# Editing an antibody Fv against YozE

The target is the UPF0346 protein YozE: MKSFYHYLLKYRHPKPKDSISEFANQAYEDHSFPKTSTDYHEISSYLELNADYLHTMATFDEAWDQYESEVHGR

The starting Fv, with each chain numbered sequentially: VH: EVQLVQSGAEVKKPGSSVKVSCKASGGSFRNYYFSWVRQAPGQGLEWMGGIIVIIGTPNYAQKFQGRVTITADESTSTAYMELSSLRSEDTAVYYCARARARGEKAFIWGQGTLVTVSS VL: NFMLTQPHSVSESPGKTVTISCTRSSGSIISHGVYWYQQRPGSAPTTVIYRGDSRPSGVPDRFSGSIDSSSNSASLTISGLKTEDEADYYCQSRDISSSVLVFGGGTKLTVL

Predicted structure:
């Protein structure tokens, strides 16, 4: 199953226009990101504790919902 | 209410190791981040490393890489810091500090553990 | 990595206001990434500001935190100074790329 990190990287963009693209760019620079995880609670806890670049957890929850829809057969 | 209780003061010889414990009460231990910070006499705060319990992989300050080991034991709700190859300049008060996911991200600090390294 | 620079000491009279600066040496200061700790003599540190400008429960509202992007710095402001505020104060931020914590050198506040 594709990890959330690898799914998120597809939103990287040199000129980000929305919060998810900004998140993707900054997560790519975050070398401690749990890159292989598919567990919502692991990633959520990591981001709340370490991701000072993420202004609001709402951005993560939106990206997660898209990730879950794609990996579970949309 | 969450409290952190650290193990007692220790006197160590150069070249030995010390393992300091930090027991957390209350809350969801898996969602904690533990940070280890030391303070030599008359000096400021120096970060040693930390661990997010649910992730399980510690991060270390470069200065301590290879000498420090940080772990967490869910069954006892206890975080540990072990420092090896002790030198006299490792004499310090060693603090654990805890933040949690969700809610306030403020550290709660342990009472500190004095480690004295002398021959 | 970067350094956080604080003044070595500040002093001010009871009832007045003091500001303690914390300047980041390289890379942009992260507005939600600055934390402030108070340490009274002989005691463990306690958190007075987290995520730039938030107060933990029990910290009086006369403590406030702010960020100034143009000077690449954070500030802790204490109004209505009390003698019990006499302590060492440390700022702290995280290096995002390595997840290490960086502490400032500390500031001794004297209330005269």
């Amino acid at each position: 199953m594709k990890s959330f990190y690898h799914y998120l990287l597809k939103y990287r963009h040199p000129k980000p226009k929305d919060s998810i693209s900004e998140f993707a760019n900054q997560a790519y620079e975050d070398h401690s990101f749990p890159k292989t995880s598919t567990d919502y609670h692991e990633i959520s806890s990591y981001l709340e504790l370490n991701a000072d670049y993420l202004h609001t957890m709402a951005t993560f929850d939106e990206a997660w919902d898209q990730y879950e829809s794609e990996v579970h057969g949309r | 209410e969450v409290q952190l209780v650290q193990s007692g003061a220790e006197v160590k010889k150069p070249g030995s190791s010390v393992k300091v414990s930090c027991k957390a009460s209350g809350g969801s231990f898996r969602n904690y981040y533990f940070s280890w910070v030391r303070q030599a006499p008359g000096q400021g705060l120096e970060w040693m490393g930390g661990i997010i319990v649910i992730i399980g992989t510690p991060n270390y300050a470069q200065k301590f890489q290879g000498r420090v080991t940080i772990t967490a034991d869910e069954s006892t709700s206890t975080a540990y810091m072990e420092l090896s190859s002790l030198r006299s300049e490792d004499t310090a008060v060693y603090y654990c500090a805890r933040a949690r996911a969700r809610g306030e991200k403020a550290f709660i600090w342990g009472q500190g553990t004095l480690v004295t390294v002398s021959s | 990595n970067f350094m956080l620079t604080q003044p070595h000491s500040v002093s001010e009279s009871p009832g007045k206001t003091v500001t303690i600066s914390c300047t980041r040496s390289s890379g942009s200061i992260i507005s939600h990434g600055v934390y402030w700790y108070q340490q009274r003599p002989g005691s463990a540190p306690t958190t007075v500001i987290y995520r730039g400008d938030s107060r933990p429960s029990g910290v009086p509202d006369r403590f406030s935190g702010s960020i100034d992007s143009s000077s690449n710095s954070a500030s802790l402001t204490i109004s209505g100074l009390k003698t019990e505020d006499e302590a060492d104060y440390y700022c702290q931020s995280r290096d995002i790329s390595s997840s290490v914590l960086v502490f400032g050198g500390g500031t001794k506040l004297t209330v005269l």

Every structure and change in binding described here is a computed prediction, not a measurement.

## Step 1

With the starting design as the template, what do light I96R and S99D do together?

Prediction: They make a much poorer predicted binder. In the template, light Ile96 rests against target Asp30 and Tyr53, and light Ser99 hydrogen-bonds to target Ser32. The variant cannot be placed reliably, so its contacts are unknown.

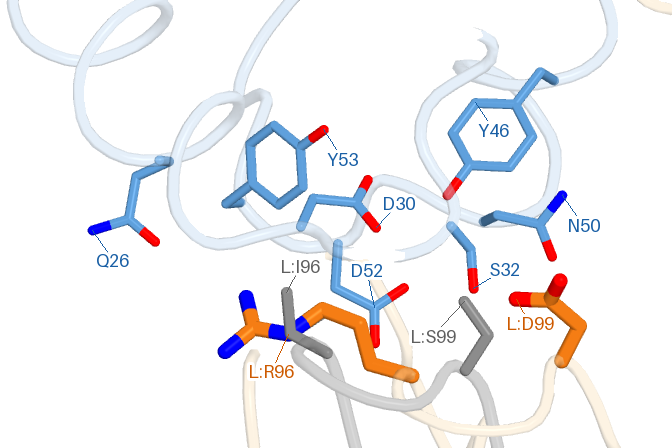
Light I96R and S99D near target Asp30, Ser32 and Tyr53, with old side chains gray, new ones orange and target residues blue. These views use one predicted model apiece and draw its polar contacts as dashes; the description keeps to bonds found in a majority of the models.

## Step 2

What happens with light I96R alone?

Prediction: This too is a far poorer predicted binder, with no dependable pose. Arginine alone is enough to do harm, possibly because a long, charged side chain replaces compact nonpolar packing.

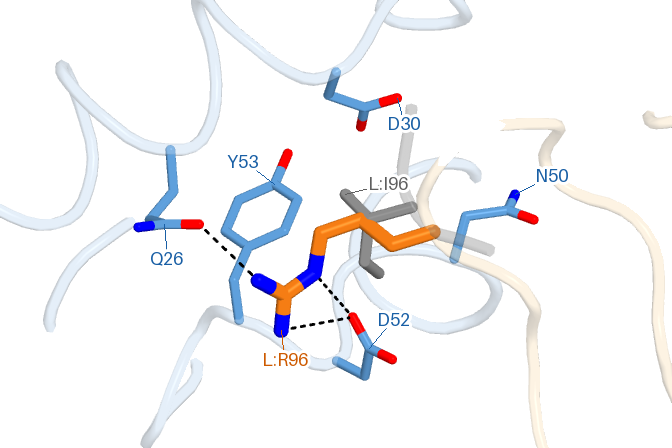
Light I96R near target Asp30 and Tyr53.

## Step 3

How does heavy I54K fare?

Prediction: A much poorer predicted binder results. Heavy Ile54 lies against target His41 and Glu42, while the lysine variant's placement is uncertain. Close packing may matter more here than a charge opposite to the glutamate's.

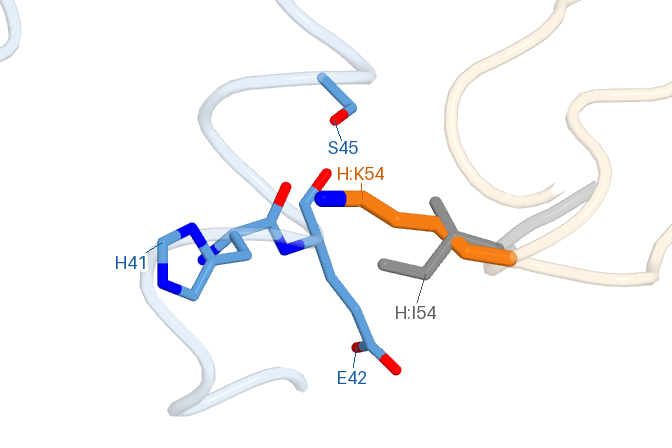
Heavy I54K, overlaid on the template's pose, near target His41 and Glu42.

## Step 4

What follows from light I30N?

Prediction: The Fv becomes a far poorer predicted binder. Light Ile30 sits against target Asp52. Asparagine is similar in size but polar, which suggests that nonpolar surface matters, though no trustworthy pose confirms this.

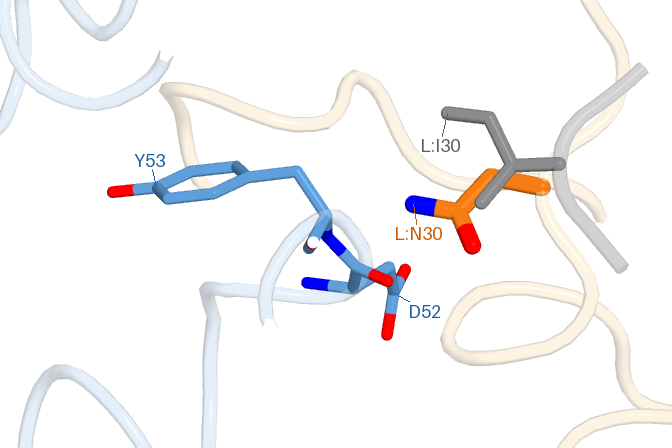
Light I30N, overlaid on the template's pose, near target Asp52 and Tyr53.

## Step 5

What if heavy R100S accompanies light S97G?

Prediction: The pair gives a poorer predicted binder. Heavy Arg100 only grazes target Leu49, and light Ser97 has a backbone hydrogen bond with target His31. Glycine could loosen that loop, but the new pose is uncertain and neither edit is isolated.

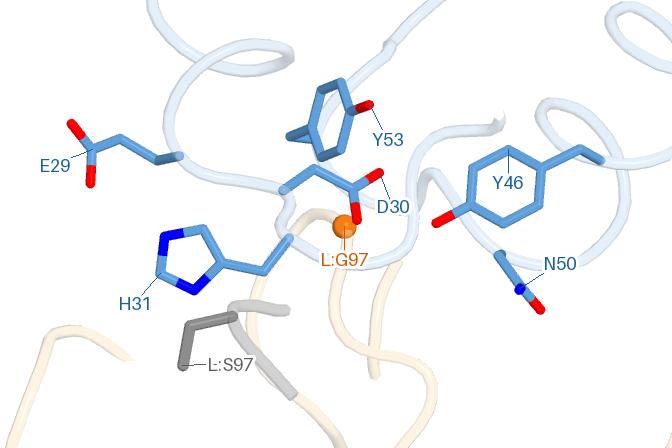
Light S97G, overlaid on the template's pose, near target Asp30 and His31.

## Step 6

How do heavy A101F and light I96R combine?

Prediction: They yield a much poorer predicted binder, without a reliable pose. Heavy Ala101 nestles against target Ser45 and Glu48, where phenylalanine might crowd the helix. Light I96R is already very costly alone, however, so phenylalanine's share is unknown.

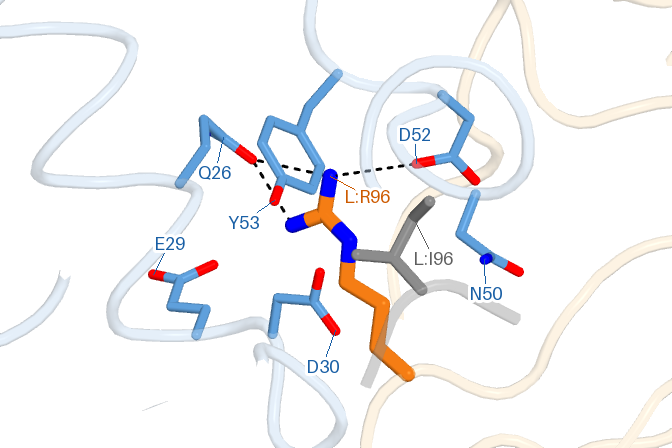
Light I96R near target Glu29, Asp30 and Tyr53.

## Step 7

What does light S97Y do?

Prediction: It makes a poorer predicted binder. Although the serine's bond to target His31 involves backbone, a bulky ring may still disturb the loop that presents it. The tyrosine's own contacts cannot be assigned.

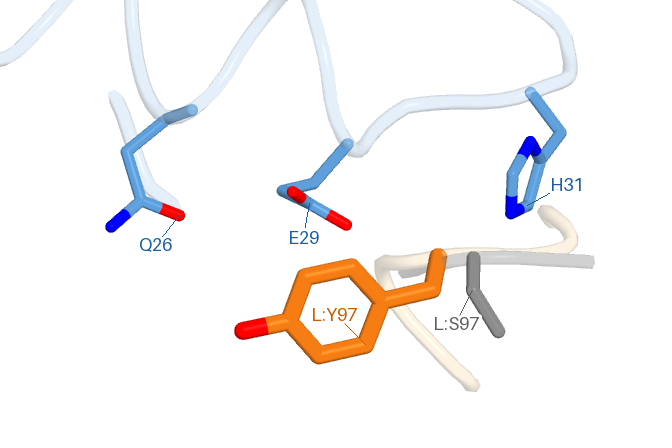
Light S97Y near target Gln26, Glu29 and His31.

## Step 8

How does heavy A101P compare with the template?

Prediction: It is a far poorer predicted binder, and its pose is unresolved. Proline restricts the backbone and removes an amide hydrogen, which may distort CDR-H3 where alanine meets target Ser45 and Glu48.

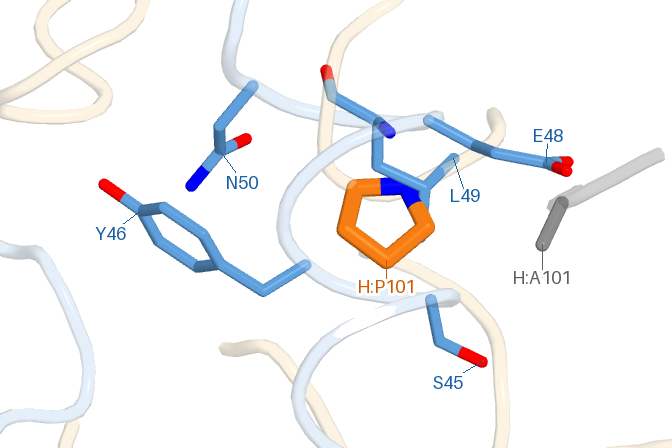
Heavy A101P, overlaid on the template's pose, near target Ser45 and Glu48.

## Step 9

What is the effect of light S97K?

Prediction: The result is a poorer predicted binder. Lysine might pair with nearby target Glu29, but no reliable pose supports that. Like tyrosine, it may be too large for the turn that meets target His31.

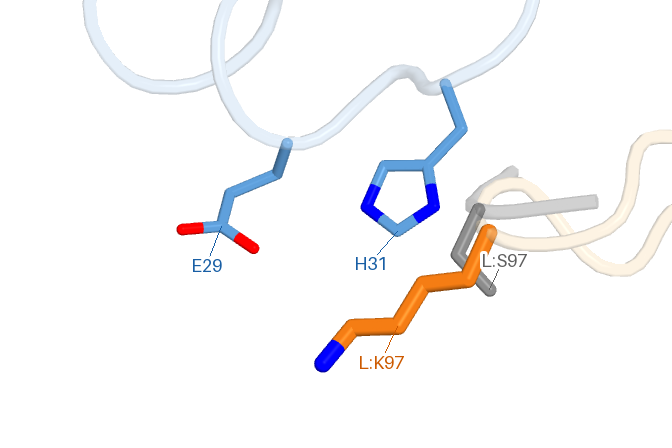
Light S97K near target Glu29 and His31.

## Step 10

What comes of heavy Y32S?

Prediction: This is a far better predicted binder, and it becomes the template. Tyrosine and serine both merely brush target Leu49, so direct contacts do not explain the gain. Elsewhere, light Arg94 gains a salt bridge to target Asp52 as light Arg51 loses one, and light His32 loses its hydrogen bond to target His55. Removing the ring may let the Fv settle differently.

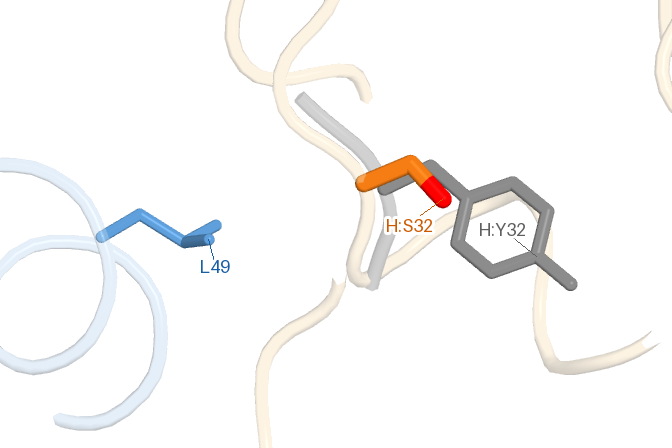
Heavy Y32S near target Leu49.

## Step 11

How does light R94N affect this template?

Prediction: It leaves a much poorer predicted binder. Light Arg94 hydrogen-bonds to the backbone of target Leu49 and Asn50, also bonds to and lies against Asn50, and forms a salt bridge with Asp52. Asparagine offers only a hydrogen bond to target Asp52, and light Tyr35 adds another. These neutral bonds apparently cannot replace arginine's reach and charge.

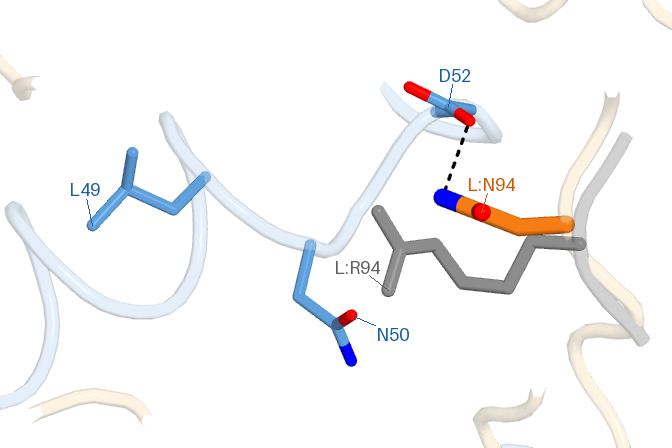
Light R94N near target Leu49, Asn50 and Asp52.

## Step 12

What does light I96R do with heavy Ser32 in place?

Prediction: The variant is a poorer predicted binder. Arginine keeps the packing with target Tyr53 and trades the Asp30 contact for a hydrogen bond to Gln26 and a backbone bond with His31. Meanwhile, light Arg94 loses its links to target Asp52 and the Leu49 backbone, and heavy Ile55 leaves target Pro34. The new bonds seem not to repay that disruption.

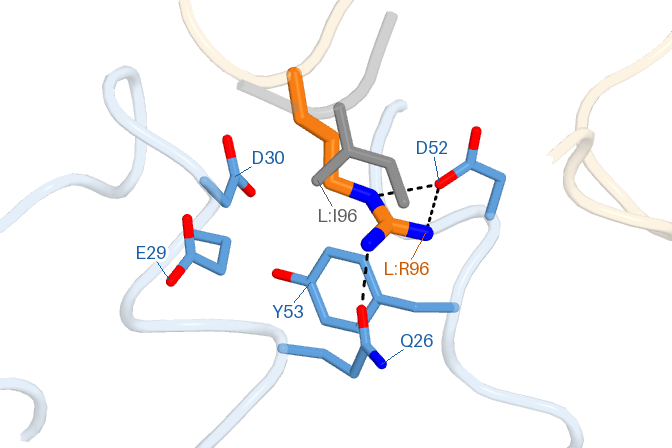
Light I96R near target Gln26, Asp30 and Tyr53.

## Step 13

What happens with heavy R100E and light H32A?

Prediction: Together they make a poorer predicted binder. Heavy position 100 hardly reaches target Leu49 either way. Light His32 leans on target His55, whereas alanine only skims Asp52. Light Arg51 regains its salt bridge, but light Ile30 leaves target Asp52, and backbone hydrogen bonds are lost between heavy Arg102 and target Glu48 and between light Arg94 and target Leu49. Neither edit can be blamed alone.

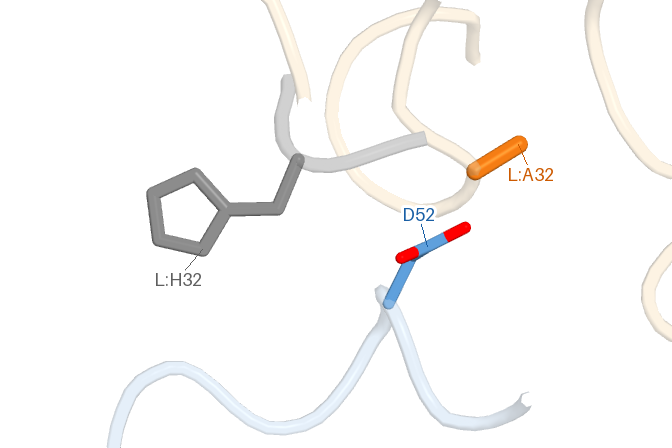
Light H32A near target Asp52, with the template overlaid on the variant's pose.

## Step 14

How does heavy I54Y turn out?

Prediction: It produces a far poorer predicted binder with no settled pose. Since tyrosine and lysine both fare badly, the surface at target His41 and Glu42 probably suits a compact aliphatic side chain.

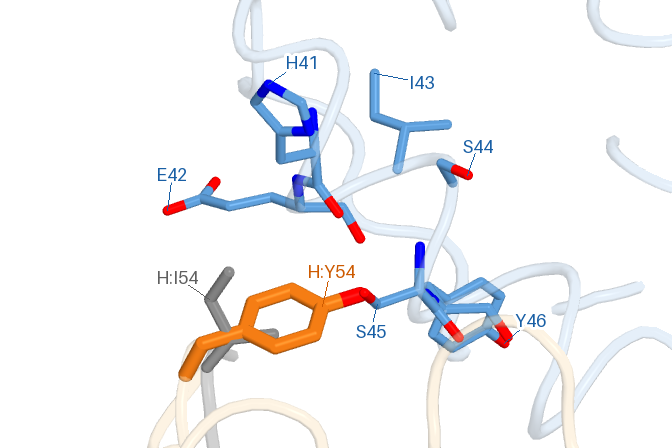
Heavy I54Y, overlaid on the template's pose, near target His41, Glu42 and Ser45.

## Step 15

What does heavy N31D change?

Prediction: It gives a better predicted binder and is carried into the template. Aspartate keeps asparagine's hydrogen bond to target Ser45 and adds one to His41, while heavy Arg102 also gains a bond to target Ser45. A carboxylate is a good acceptor for histidine and adds no bulk, which may explain the benefit.

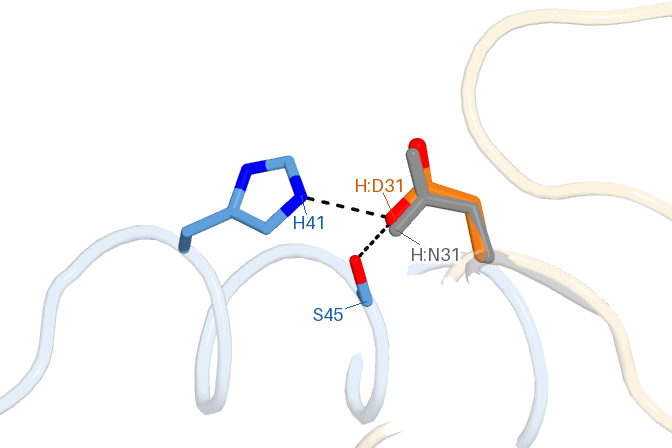
Heavy N31D near target His41 and Ser45.

## Step 16

How do heavy I52V and light H32N fare together?

Prediction: A better predicted binder emerges, and both edits join the template. Heavy Ile52 presses on target Tyr46 and Leu49, which the shorter valine scarcely reaches. Light Asn32 packs against target Asp52, where histidine met His55. Heavy Asp31 gains packing with target His41 and light Arg94 with target Asp52, while light Ile96 leaves target Asp30. A closer fit around target Asp52 may help, but the credit cannot be divided.

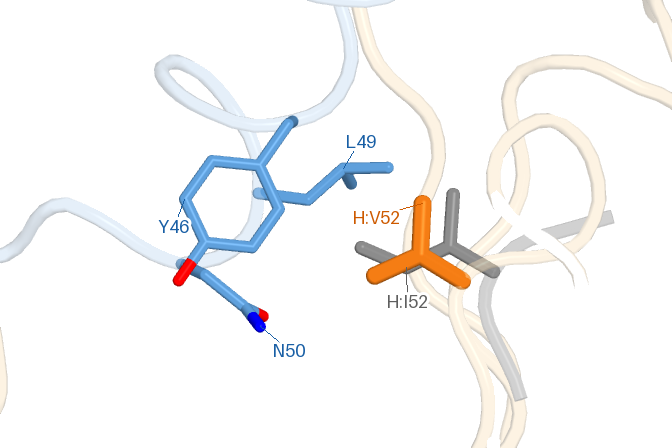
Heavy I52V near target Tyr46, Leu49 and Asn50.

## Step 17

What is the effect of heavy D31G?

Prediction: The Fv is a poorer predicted binder, so the template stands. Glycine gives up aspartate's contacts with target His41 and Ser45 and only grazes Leu49. Heavy Arg102 also loses hydrogen bonds to target Ser45 and Glu48, suggesting that aspartate supports a wider network.

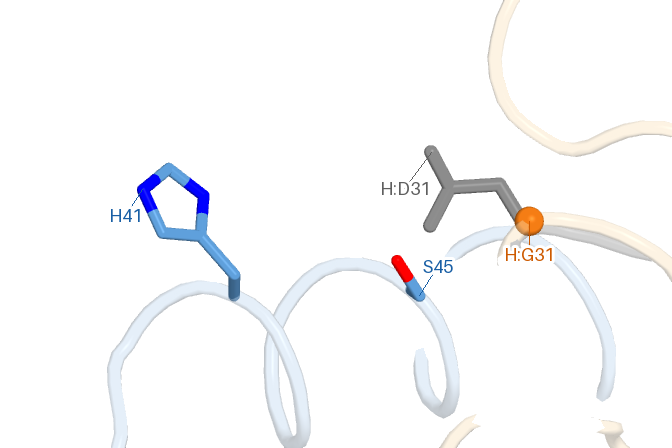
Heavy D31G near target His41 and Ser45.

## The resulting design

The best design comes from step 16 and carries heavy N31D, Y32S and I52V with light H32N. It is a far better predicted binder than the start, with a confidently modelled interface.

Its sequence is: VH: EVQLVQSGAEVKKPGSSVKVSCKASGGSFRDSYFSWVRQAPGQGLEWMGGIVVIIGTPNYAQKFQGRVTITADESTSTAYMELSSLRSEDTAVYYCARARARGEKAFIWGQGTLVTVSS VL: NFMLTQPHSVSESPGKTVTISCTRSSGSIISNGVYWYQQRPGSAPTTVIYRGDSRPSGVPDRFSGSIDSSSNSASLTISGLKTEDEADYYCQSRDISSSVLVFGGGTKLTVL

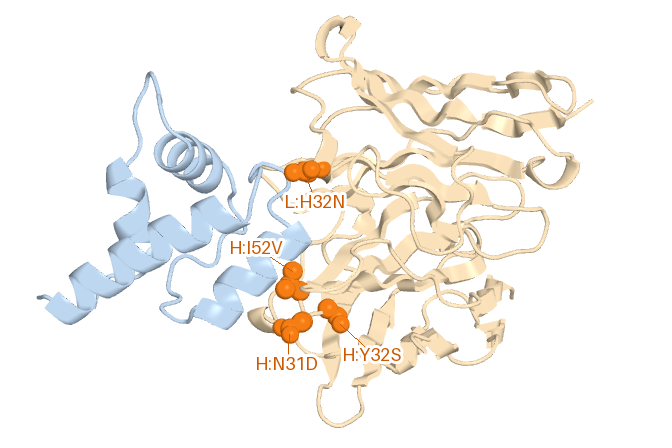
The final complex, with the target pale blue, the binder pale orange and side chains that differ from the start as orange spheres.

## What YozE wants from a binder

Along the target helix from His41 to Leu49, the predictions favor aspartate at heavy 31, compact nonpolar isoleucine at heavy 54 and alanine at heavy 101. Heavy Tyr33 and Ile55 add packing, and heavy Arg102 and Lys105 pair with target Glu48, although no step tests these four. Serine is strongly preferred to tyrosine at heavy 32, despite little direct contact.

Around target Asn50 to Tyr53, they favor a long, positive arginine at light 94 and isoleucines at light 30 and 96. Serine suits light 97 beside target His31. Light Asn32 and heavy Val52 are supported only as a pair.

The predictions argue against replacing the isoleucines at heavy 54, light 30 and light 96 with the polar, charged or aromatic residues tried. They also disfavor shortening light Arg94, removing the heavy Asp31 side chain, enlarging light Ser97 and placing proline at heavy 101.